Substitutions in a minibinder against a DUF2630 family protein from Nocardioides

Target sequence: MADDITDNDTRTELDRVEAQIADLRQTVRDLRAGLNDAGPTDPQDRSLVLSQAEEQEAIIGQLERRRDHLRDRLGPG

Starting binder: MSKLKLSKRERKRLKLQRELNKQLASALKIINDHPDEEVKVTIRVSELMKGFSAEEKEDGLEVISDFREMAEKIFKLNPEYAEFIEIIIN

Computed backbone of the complex, before any changes:
Amino acid sequence: MADDITDNDTRTELDRVEAQIADLRQTVRDLRAGLNDAGPTDPQDRSLVLSQAEEQEAIIGQLERRRDHLRDRLGPG
Amino acid sequence: MSKLKLSKRERKRLKLQRELNKQLASALKIINDHPDEEVKVTIRVSELMKGFSAEEKEDGLEVISDFREMAEKIFKLNPEYAEFIEIIIN
Repeated sequence: MADDITDNDTRTELDRVEAQIADLRQTVRDLRAGLNDAGPTDPQDRSLVLSQAEEQEAIIGQLERRRDHLRDRLGPG
Repeated sequence: MSKLKLSKRERKRLKLQRELNKQLASALKIINDHPDEEVKVTIRVSELMKGFSAEEKEDGLEVISDFREMAEKIFKLNPEYAEFIEIIIN
């Protein structure tokens, strides 16, 4: 009944981390799409926006490491 | 003509965003790399706004608020991160 709290907490955390990863990936996709639609721009400004996207991708990468850790704790499925 | 054309004020805002995200990614990496260790990582926001004008500090406070909201979501979902990462606003 409540005896699976540890496994239930891990599944809940995994679901939330996966949702957060998806939200951040959508933000990065929107940012990159805006760069593609901007046309000719100052190279420094373009580089600045691109590097911001890259730093968000670095955050996503660390969350993906956490996701993989949680998946390993739960096992297959 | 609404192109990507950043003012000095907007560039400083984006540079602050980038630096905060870089520090958060680095802090998360440190904790992920050292799962058995009690490490503490501090992000000090005030140092990142040294030299900002009053207008630039006002923009910076908005950036910090958005960043803190994102970080708090991450920490709520990952209590281990909340224990070992401290964000200090002065």

All structures and outcomes described here are computed predictions, not laboratory measurements.

1. In the binder, Leu6 lies in a loop, touching target Asp45 and hydrogen-bonding to it through its backbone. Leu14 in helix 1 rests on target Leu48, and loop residue Asn78 hydrogen-bonds to target Arg66. Does Leu6→Ile/Leu14→Phe/Asn78→Lys favour binding or disfavour it? Prediction: Neither, it seems. Ile6 keeps the backbone bond and, like Phe14, touches Leu48. Lys78 makes no lasting contact, and binder Glu80 loses its salt bridge to Arg66, so those links may be dispensable. The starting binder remains the parent sequence.

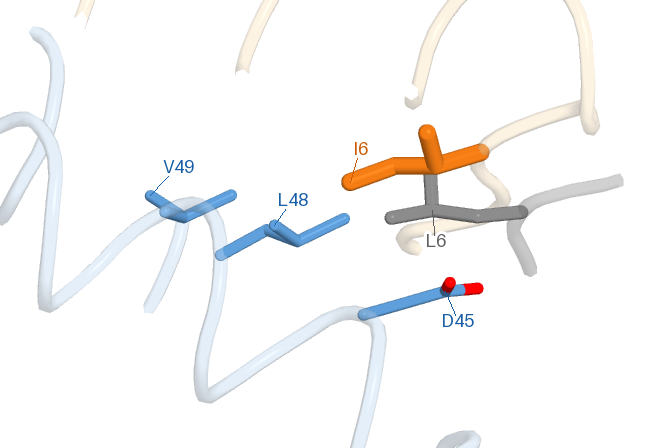
Leu6→Ile beside target Asp45, Leu48 and Val49, with the old side chain gray, the new one orange and target residues blue. Here and below, any dashes link polar atoms that lie close in one sampled model; the text counts only contacts that most of the models share.

2. Binder Leu77 in helix 3 touches target Arg16 and Gln20, while loop residue Ile89 has no regular partner on the target. If the Leu77→Ala/Ile89→Asp candidate were built, would it beat the parent sequence? Prediction: Most likely, yes. Ala77 keeps only Arg16, and Asp89 stays out of contact. Elsewhere, binder Leu4, Leu14 and Met70 gain contacts with target Arg46, Gln52 and Leu24, respectively. A smaller side chain at 77 may let the helices settle better, though neither substitution is tested alone. This candidate becomes the parent sequence.

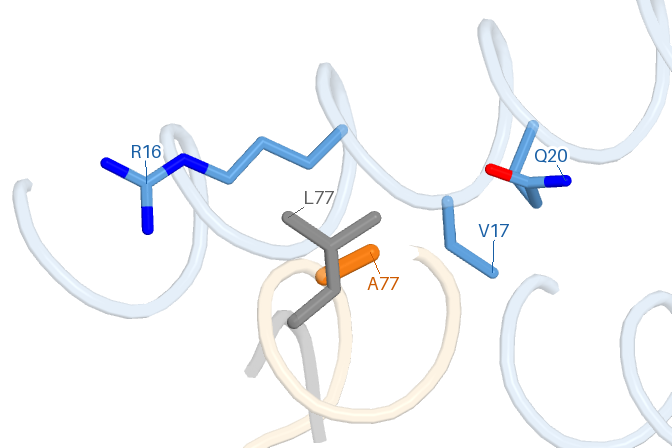
Leu77→Ala beside target Arg16, Val17 and Gln20.

3. Binder loop residue Lys3 grazes target Thr41. Asn32 in helix 1 hydrogen-bonds to the side chain and backbone of target Gln62 and touches target Arg65. Does Lys3→His/Asn32→His leave binding unchanged? Prediction: Yes, essentially. His3 only skims the target. His32 preserves both bonds and adds one from its backbone to Arg65, so histidine apparently fills asparagine's polar role. The parent sequence stays.

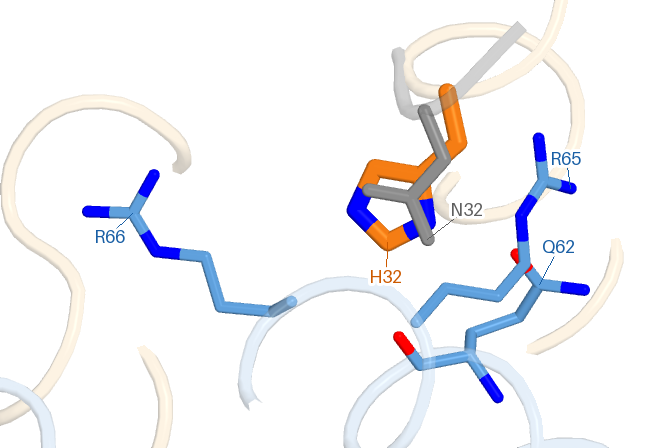
Asn32→His beside target Gln62, Arg65 and Arg66.

4. In binder helix 1, Ala25 sits against target Ala58 and Ile59, and Lys29 against target Gln62. Does Ala25→Gln/Lys29→Ser make a better or a worse binder? Prediction: Neither; it stays comparable. Gln25 extends to Gln62, which Ser29 also touches, while binder Arg18 loses its hydrogen bond to target Ser51. Lysine's charge seems unnecessary at 29. The parent sequence is kept.

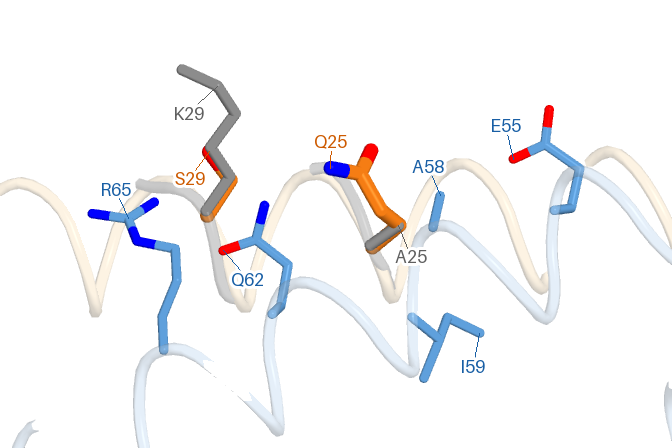
Ala25→Gln/Lys29→Ser beside target Glu55, Ala58, Ile59, Gln62 and Arg65.

5. In the binder's opening loop, Ser2 brushes target Asp37 to Gly39, and Leu6 holds target Asp45. Does Ser2→Tyr/Leu6→His favour binding or disfavour it? Prediction: Neither, apparently. Tyr2 lies along target Pro40 to Pro43, and His6 keeps the backbone bond to Asp45 while adding a side-chain bond. Binder Leu4 and Leu14 lose contacts, perhaps offsetting these gains. Neither substitution is retained.

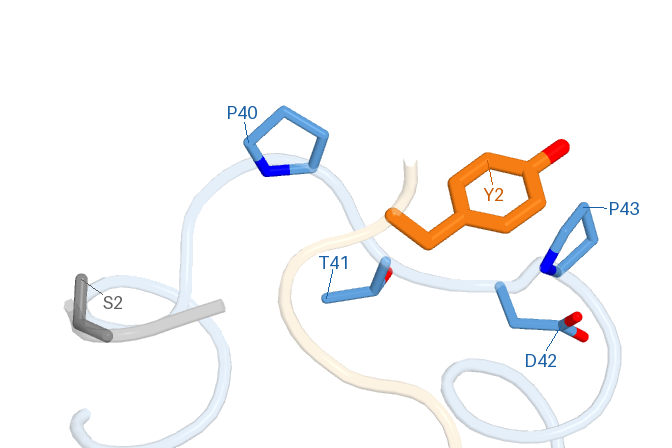
Ser2→Tyr beside target Pro40, Thr41, Asp42 and Pro43, with the old binder laid onto the new pose.

6. Binder Leu6 and helix 1 residue Arg11 both engage target Asp45, the arginine through a salt bridge. Arg11 and Leu14 touch target Leu48, and Leu14 also reaches target Gln52. Would a Leu6→Asn/Arg11→Tyr/Leu14→Asn candidate outdo the parent sequence? Prediction: Probably not; it would fall far short. Asn6 disengages, and Tyr11 touches target Gln44 and Leu48 but cannot form a salt bridge. Asn14 keeps only Leu48. Losing both polar links to Asp45 is a plausible cause, and the candidate is dropped.

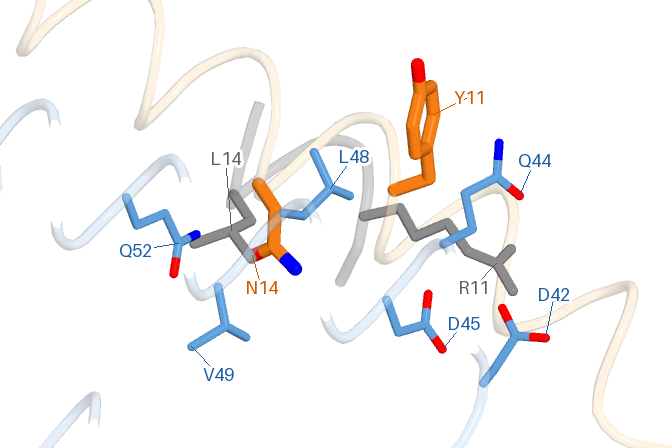
Arg11→Tyr/Leu14→Asn beside target Asp42, Gln44, Asp45, Leu48, Val49 and Gln52.

7. Binder Leu6 bonds to target Asp45, Lys29 touches target Gln62, and Lys76 in helix 3 grazes target Arg16. Does Leu6→Val/Lys29→Tyr/Lys76→Tyr leave binding unchanged? Prediction: No, binding goes down. Tyr29 keeps Gln62 and Tyr76 gains a hydrogen bond to Arg16, but Val6 touches Asp45 without the backbone bond. That loss may outweigh the gain. The parent sequence stands.

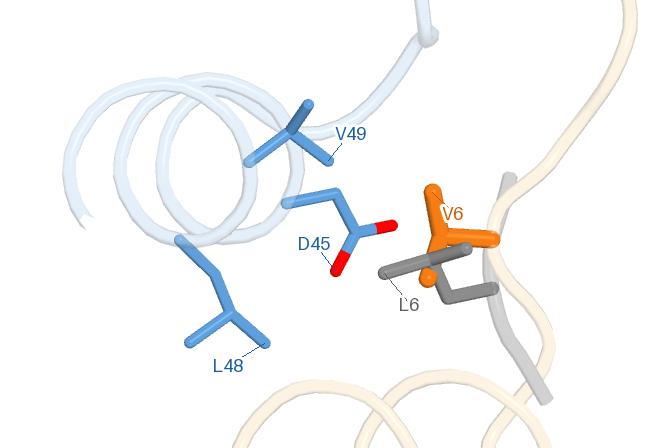
Leu6→Val beside target Asp45, Leu48 and Val49.

8. Along binder helix 1, Lys22 meets target Glu55, and Leu24 meets target Ile59. Is the Lys22→Arg/Leu24→Trp candidate a better or a worse binder? Prediction: A worse binder. Both new residues keep the same partners, but binder Arg18 loses target Gln52 and binder Asn21 loses Glu55. The bulkier side chains may nudge the helix out of place. The candidate is set aside.

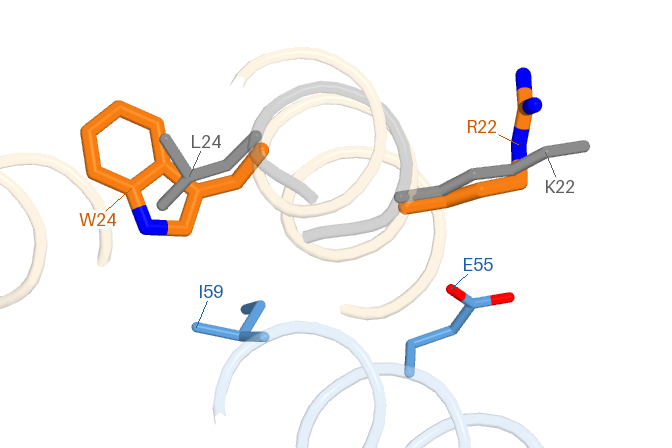
Lys22→Arg/Leu24→Trp beside target Glu55 and Ile59.

9. Binder Arg11 pairs with target Asp45 and touches target Leu48. In helix 3, Ile74 contacts target Gln20 and Leu63, and Ala77 contacts target Arg16. Does Arg11→Lys/Ile74→Leu/Ala77→Trp favour binding or disfavour it? Prediction: Disfavours it. All three keep their partners, salt bridge included, yet binder Leu14, Arg18 and Asn21 each lose a contact. Tryptophan may be too large at 77, although the contacts identify no single cause. The parent sequence is unchanged.

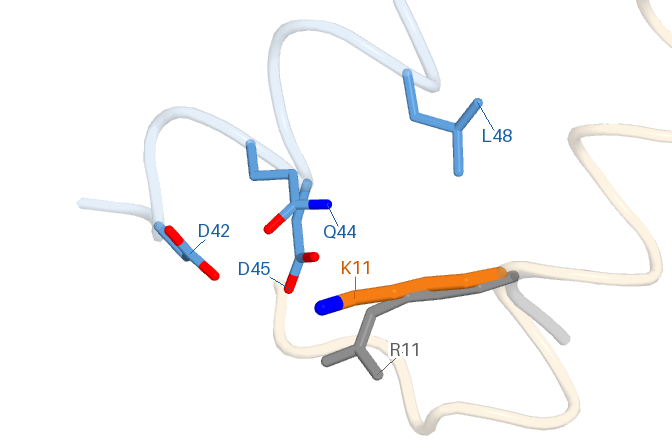
Arg11→Lys beside target Asp42, Gln44, Asp45 and Leu48.

10. Binder Lys76 grazes target Arg16, and Pro79 in helix 4 rests on target Glu13. If built, would Lys76→Arg/Pro79→Ser beat the parent sequence? Prediction: Probably not; they would be even. Arg76 remains peripheral. Ser79 hydrogen-bonds to Glu13 through its side chain and backbone, which proline cannot do. Contacts lost by binder Arg18 and Asn21 may cancel the benefit. Neither substitution is adopted.

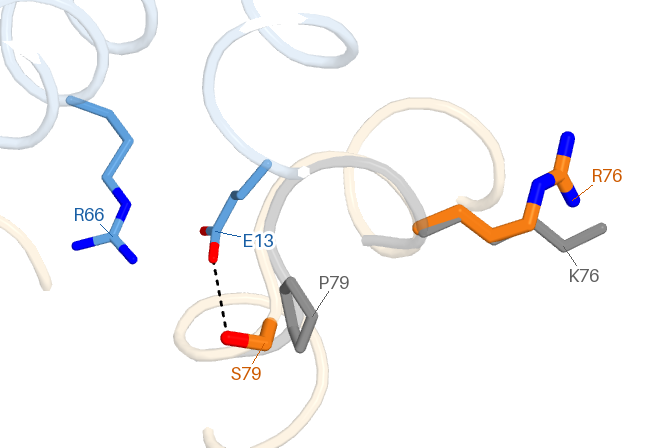
Lys76→Arg/Pro79→Ser, shown with target Glu13 and Arg66.

11. Binder Leu6 holds target Asp45, and Leu14 covers target Leu48 and Gln52. Does Leu6→Glu/Leu14→Asp leave binding unchanged? Prediction: No, it weakens. Glu6 has no stable contact, and Asp14 hardly reaches Leu48. Carboxylates are probably poor partners for an acidic residue and a hydrophobic one. The candidate is discarded.

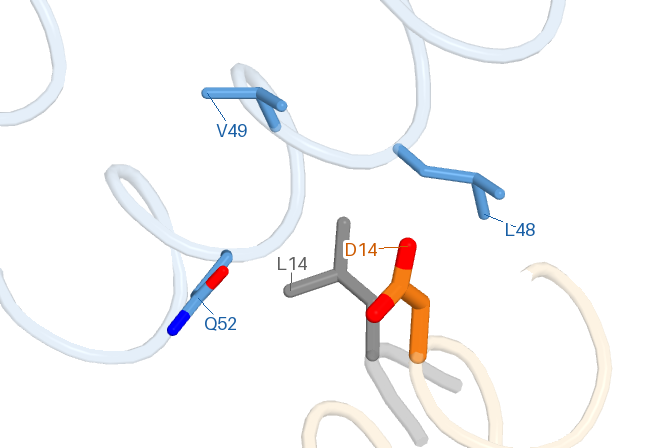
Leu14→Asp beside target Leu48, Val49 and Gln52.

12. Binder loop residue Lys5 brushes target Asp42 and Asp45, Leu6 bonds to Asp45, and Glu80 in helix 4 forms a salt bridge with target Arg66. Does Lys5→Arg/Leu6→Tyr/Glu80→Gln give a better or a worse binder? Prediction: A better binder. Arg5 settles against Asp42, and Gln80 holds Arg66 with a hydrogen bond. Tyr6 keeps the backbone bond while its ring extends to target Pro40 and Val49. Binder Lys3 and Leu4 gain backbone-to-backbone bonds with target Thr41, though Leu4 and Leu14 give up some packing. A better-anchored loop is the likely explanation, with credit belonging to the substitutions as a group. This is the new parent sequence.

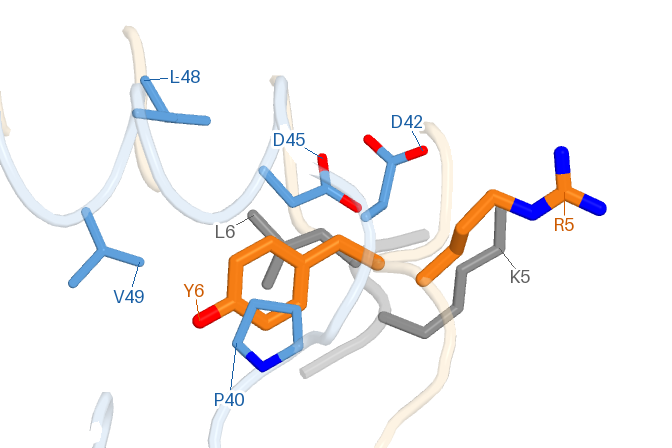
Lys5→Arg/Leu6→Tyr beside target Pro40, Asp42, Asp45, Leu48 and Val49.

13. In binder helix 1, Ala25 touches target Ala58 and Ile59, and Leu28 touches target Gln62. Does Ala25→Thr/Leu28→Tyr favour binding or disfavour it? Prediction: Disfavours it. Tyr28 adds target Leu63 and Arg66, but Thr25 loses Ile59, and binder Arg18 lets go of its packing on target Ser51 and Gln52. Since glutamine was tolerated at 25, threonine's branching or tyrosine's bulk may be disturbing the helix. The parent sequence stays.

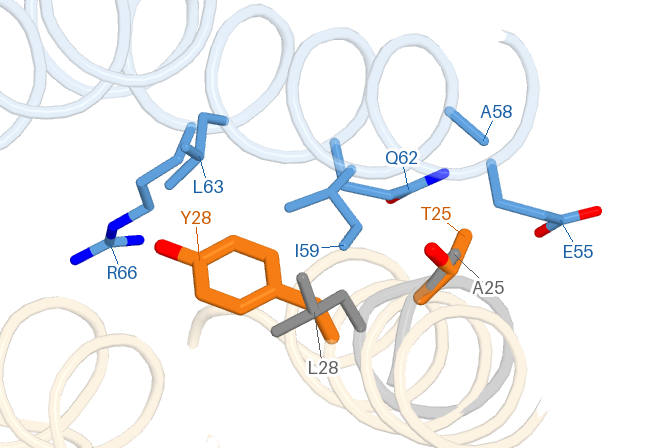
Ala25→Thr/Leu28→Tyr beside target Glu55, Ala58, Ile59, Gln62, Leu63 and Arg66.

14. Binder Tyr6 spans target Pro40, Asp45 and Val49, and Lys29 touches target Gln62. Would Tyr6→Trp/Lys29→Arg, once built, surpass the parent sequence? Prediction: Probably not; it would fall short. The same neighbours remain, but Trp6 lacks the backbone bond to Asp45, and binder Lys3 loses its bond to target Thr41. The larger ring may unsettle the loop. Neither substitution is kept.

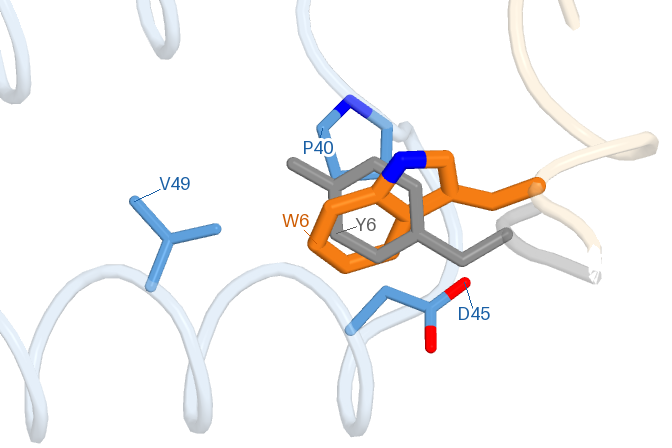
Tyr6→Trp beside target Pro40, Asp45 and Val49.

15. Binder Tyr6 lies on target Pro40, Asp45 and Val49, and Ala77 on target Arg16. Does Tyr6→Asn/Ala77→Leu leave binding unchanged? Prediction: No, binding goes down. Leu77 regains target Gln20, but Asn6 detaches, and the loop's backbone-to-backbone bonds with target Thr41 and Asp42 disappear. A loosened loop probably contributes, and the restored leucine may too. The parent sequence stands.

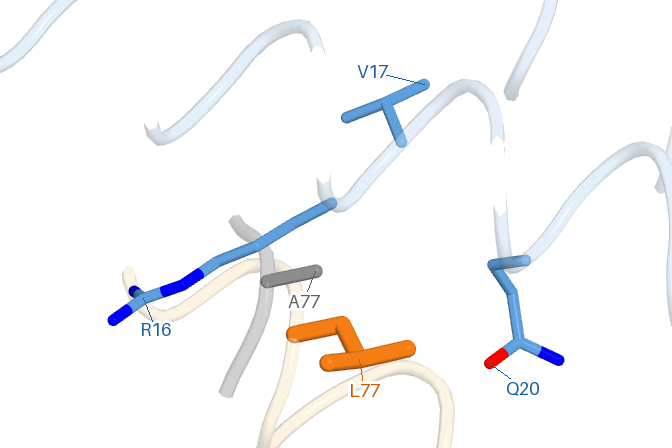
Ala77→Leu beside target Arg16, Val17 and Gln20.

16. In binder helix 1, Leu14 touches target Leu48, and Asn21 touches target Glu55 and Ile59. Does Leu14→Gln/Asn21→Leu make the binder better or worse? Prediction: Neither; the two are comparable. Gln14 keeps Leu48 and hydrogen-bonds to target Gln52. Leu21 keeps Ile59 and trades Glu55 for target Gln52 and Gln56. This partly polar surface seems to accept either arrangement. The candidate is not carried forward.

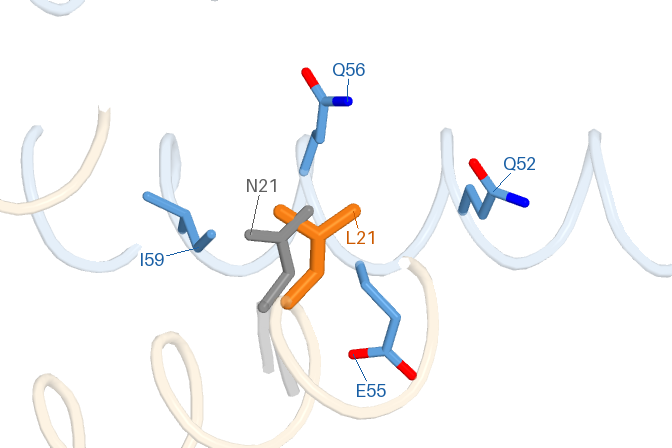
Asn21→Leu beside target Gln52, Glu55, Gln56 and Ile59.

17. Binder Tyr6 contacts target Pro40, Asp45 and Val49, Leu28 contacts target Gln62, and Ile74 contacts target Leu63. Does Tyr6→Trp/Leu28→Glu/Ile74→Val favour binding or disfavour it? Prediction: Strongly disfavours it. Trp6 keeps the Asp45 bond here, yet the loop loses backbone bonds to target Thr41 and Asp42. Glu28 brings a charge against target Ile59, Val74 trades Leu63 for target Gln20, and binder Met70 leaves target Leu24. Weakened hydrophobic packing probably compounds the loop's losses. The candidate is dropped.

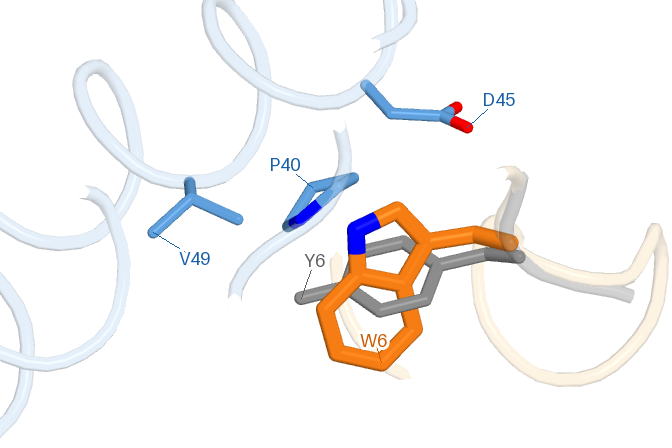
Tyr6→Trp beside target Pro40, Asp45 and Val49.

The best design is candidate 12, carrying Lys5→Arg/Leu6→Tyr/Leu77→Ala/Glu80→Gln/Ile89→Asp. It is predicted to bind far better than the starting binder, with a confidently modelled interface.

Final binder: MSKLRYSKRERKRLKLQRELNKQLASALKIINDHPDEEVKVTIRVSELMKGFSAEEKEDGLEVISDFREMAEKIFKANPQYAEFIEIIDN

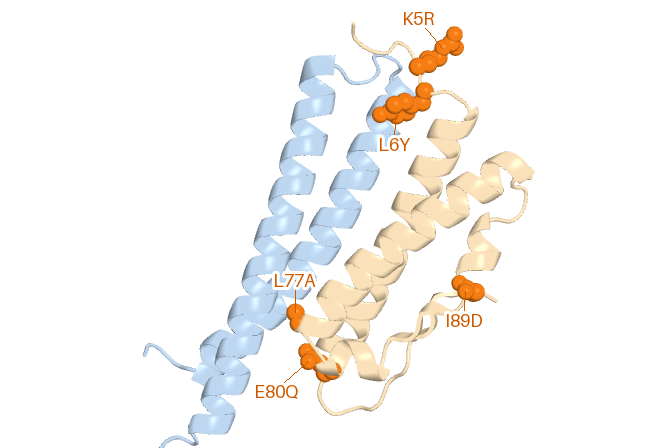
The whole final complex, with the target pale blue, the binder pale orange and side chains that differ from the start as orange spheres.

The predictions favour a binder whose opening loop pairs with the backbone of target Thr41 and Asp42. At binder position 6 they favour tyrosine, covering target Pro40 and Val49 while its backbone bonds to target Asp45. Every candidate that loses this bond fares worse, although keeping it is no guarantee. A positive side chain at 11, arginine in the best design, complements Asp45.

Along binder helix 1, the preferred pattern is leucine, phenylalanine or glutamine at 14 over target Leu48, Arg18 against target Ser51 and Gln52, and leucines at 24 and 28 by target Ile59 and Gln62. Asparagine or histidine at 32 supplies hydrogen bonds to Gln62, and binder Asp33 pairs with target Arg65. In helix 3, the predictions favour Met70 and Ile74 against target Leu24 and Leu63, with a small residue at 77. Target Arg66 seems not to require a salt bridge.

Because substitutions come in groups, the cautions are inferences. The predictions argue against asparagine, glutamate, valine or tryptophan at binder position 6, aspartate at 14, tryptophan at 24 or 77, and tyrosine or glutamate at 28. Extra contacts at the edges of the interface do not by themselves improve predicted binding.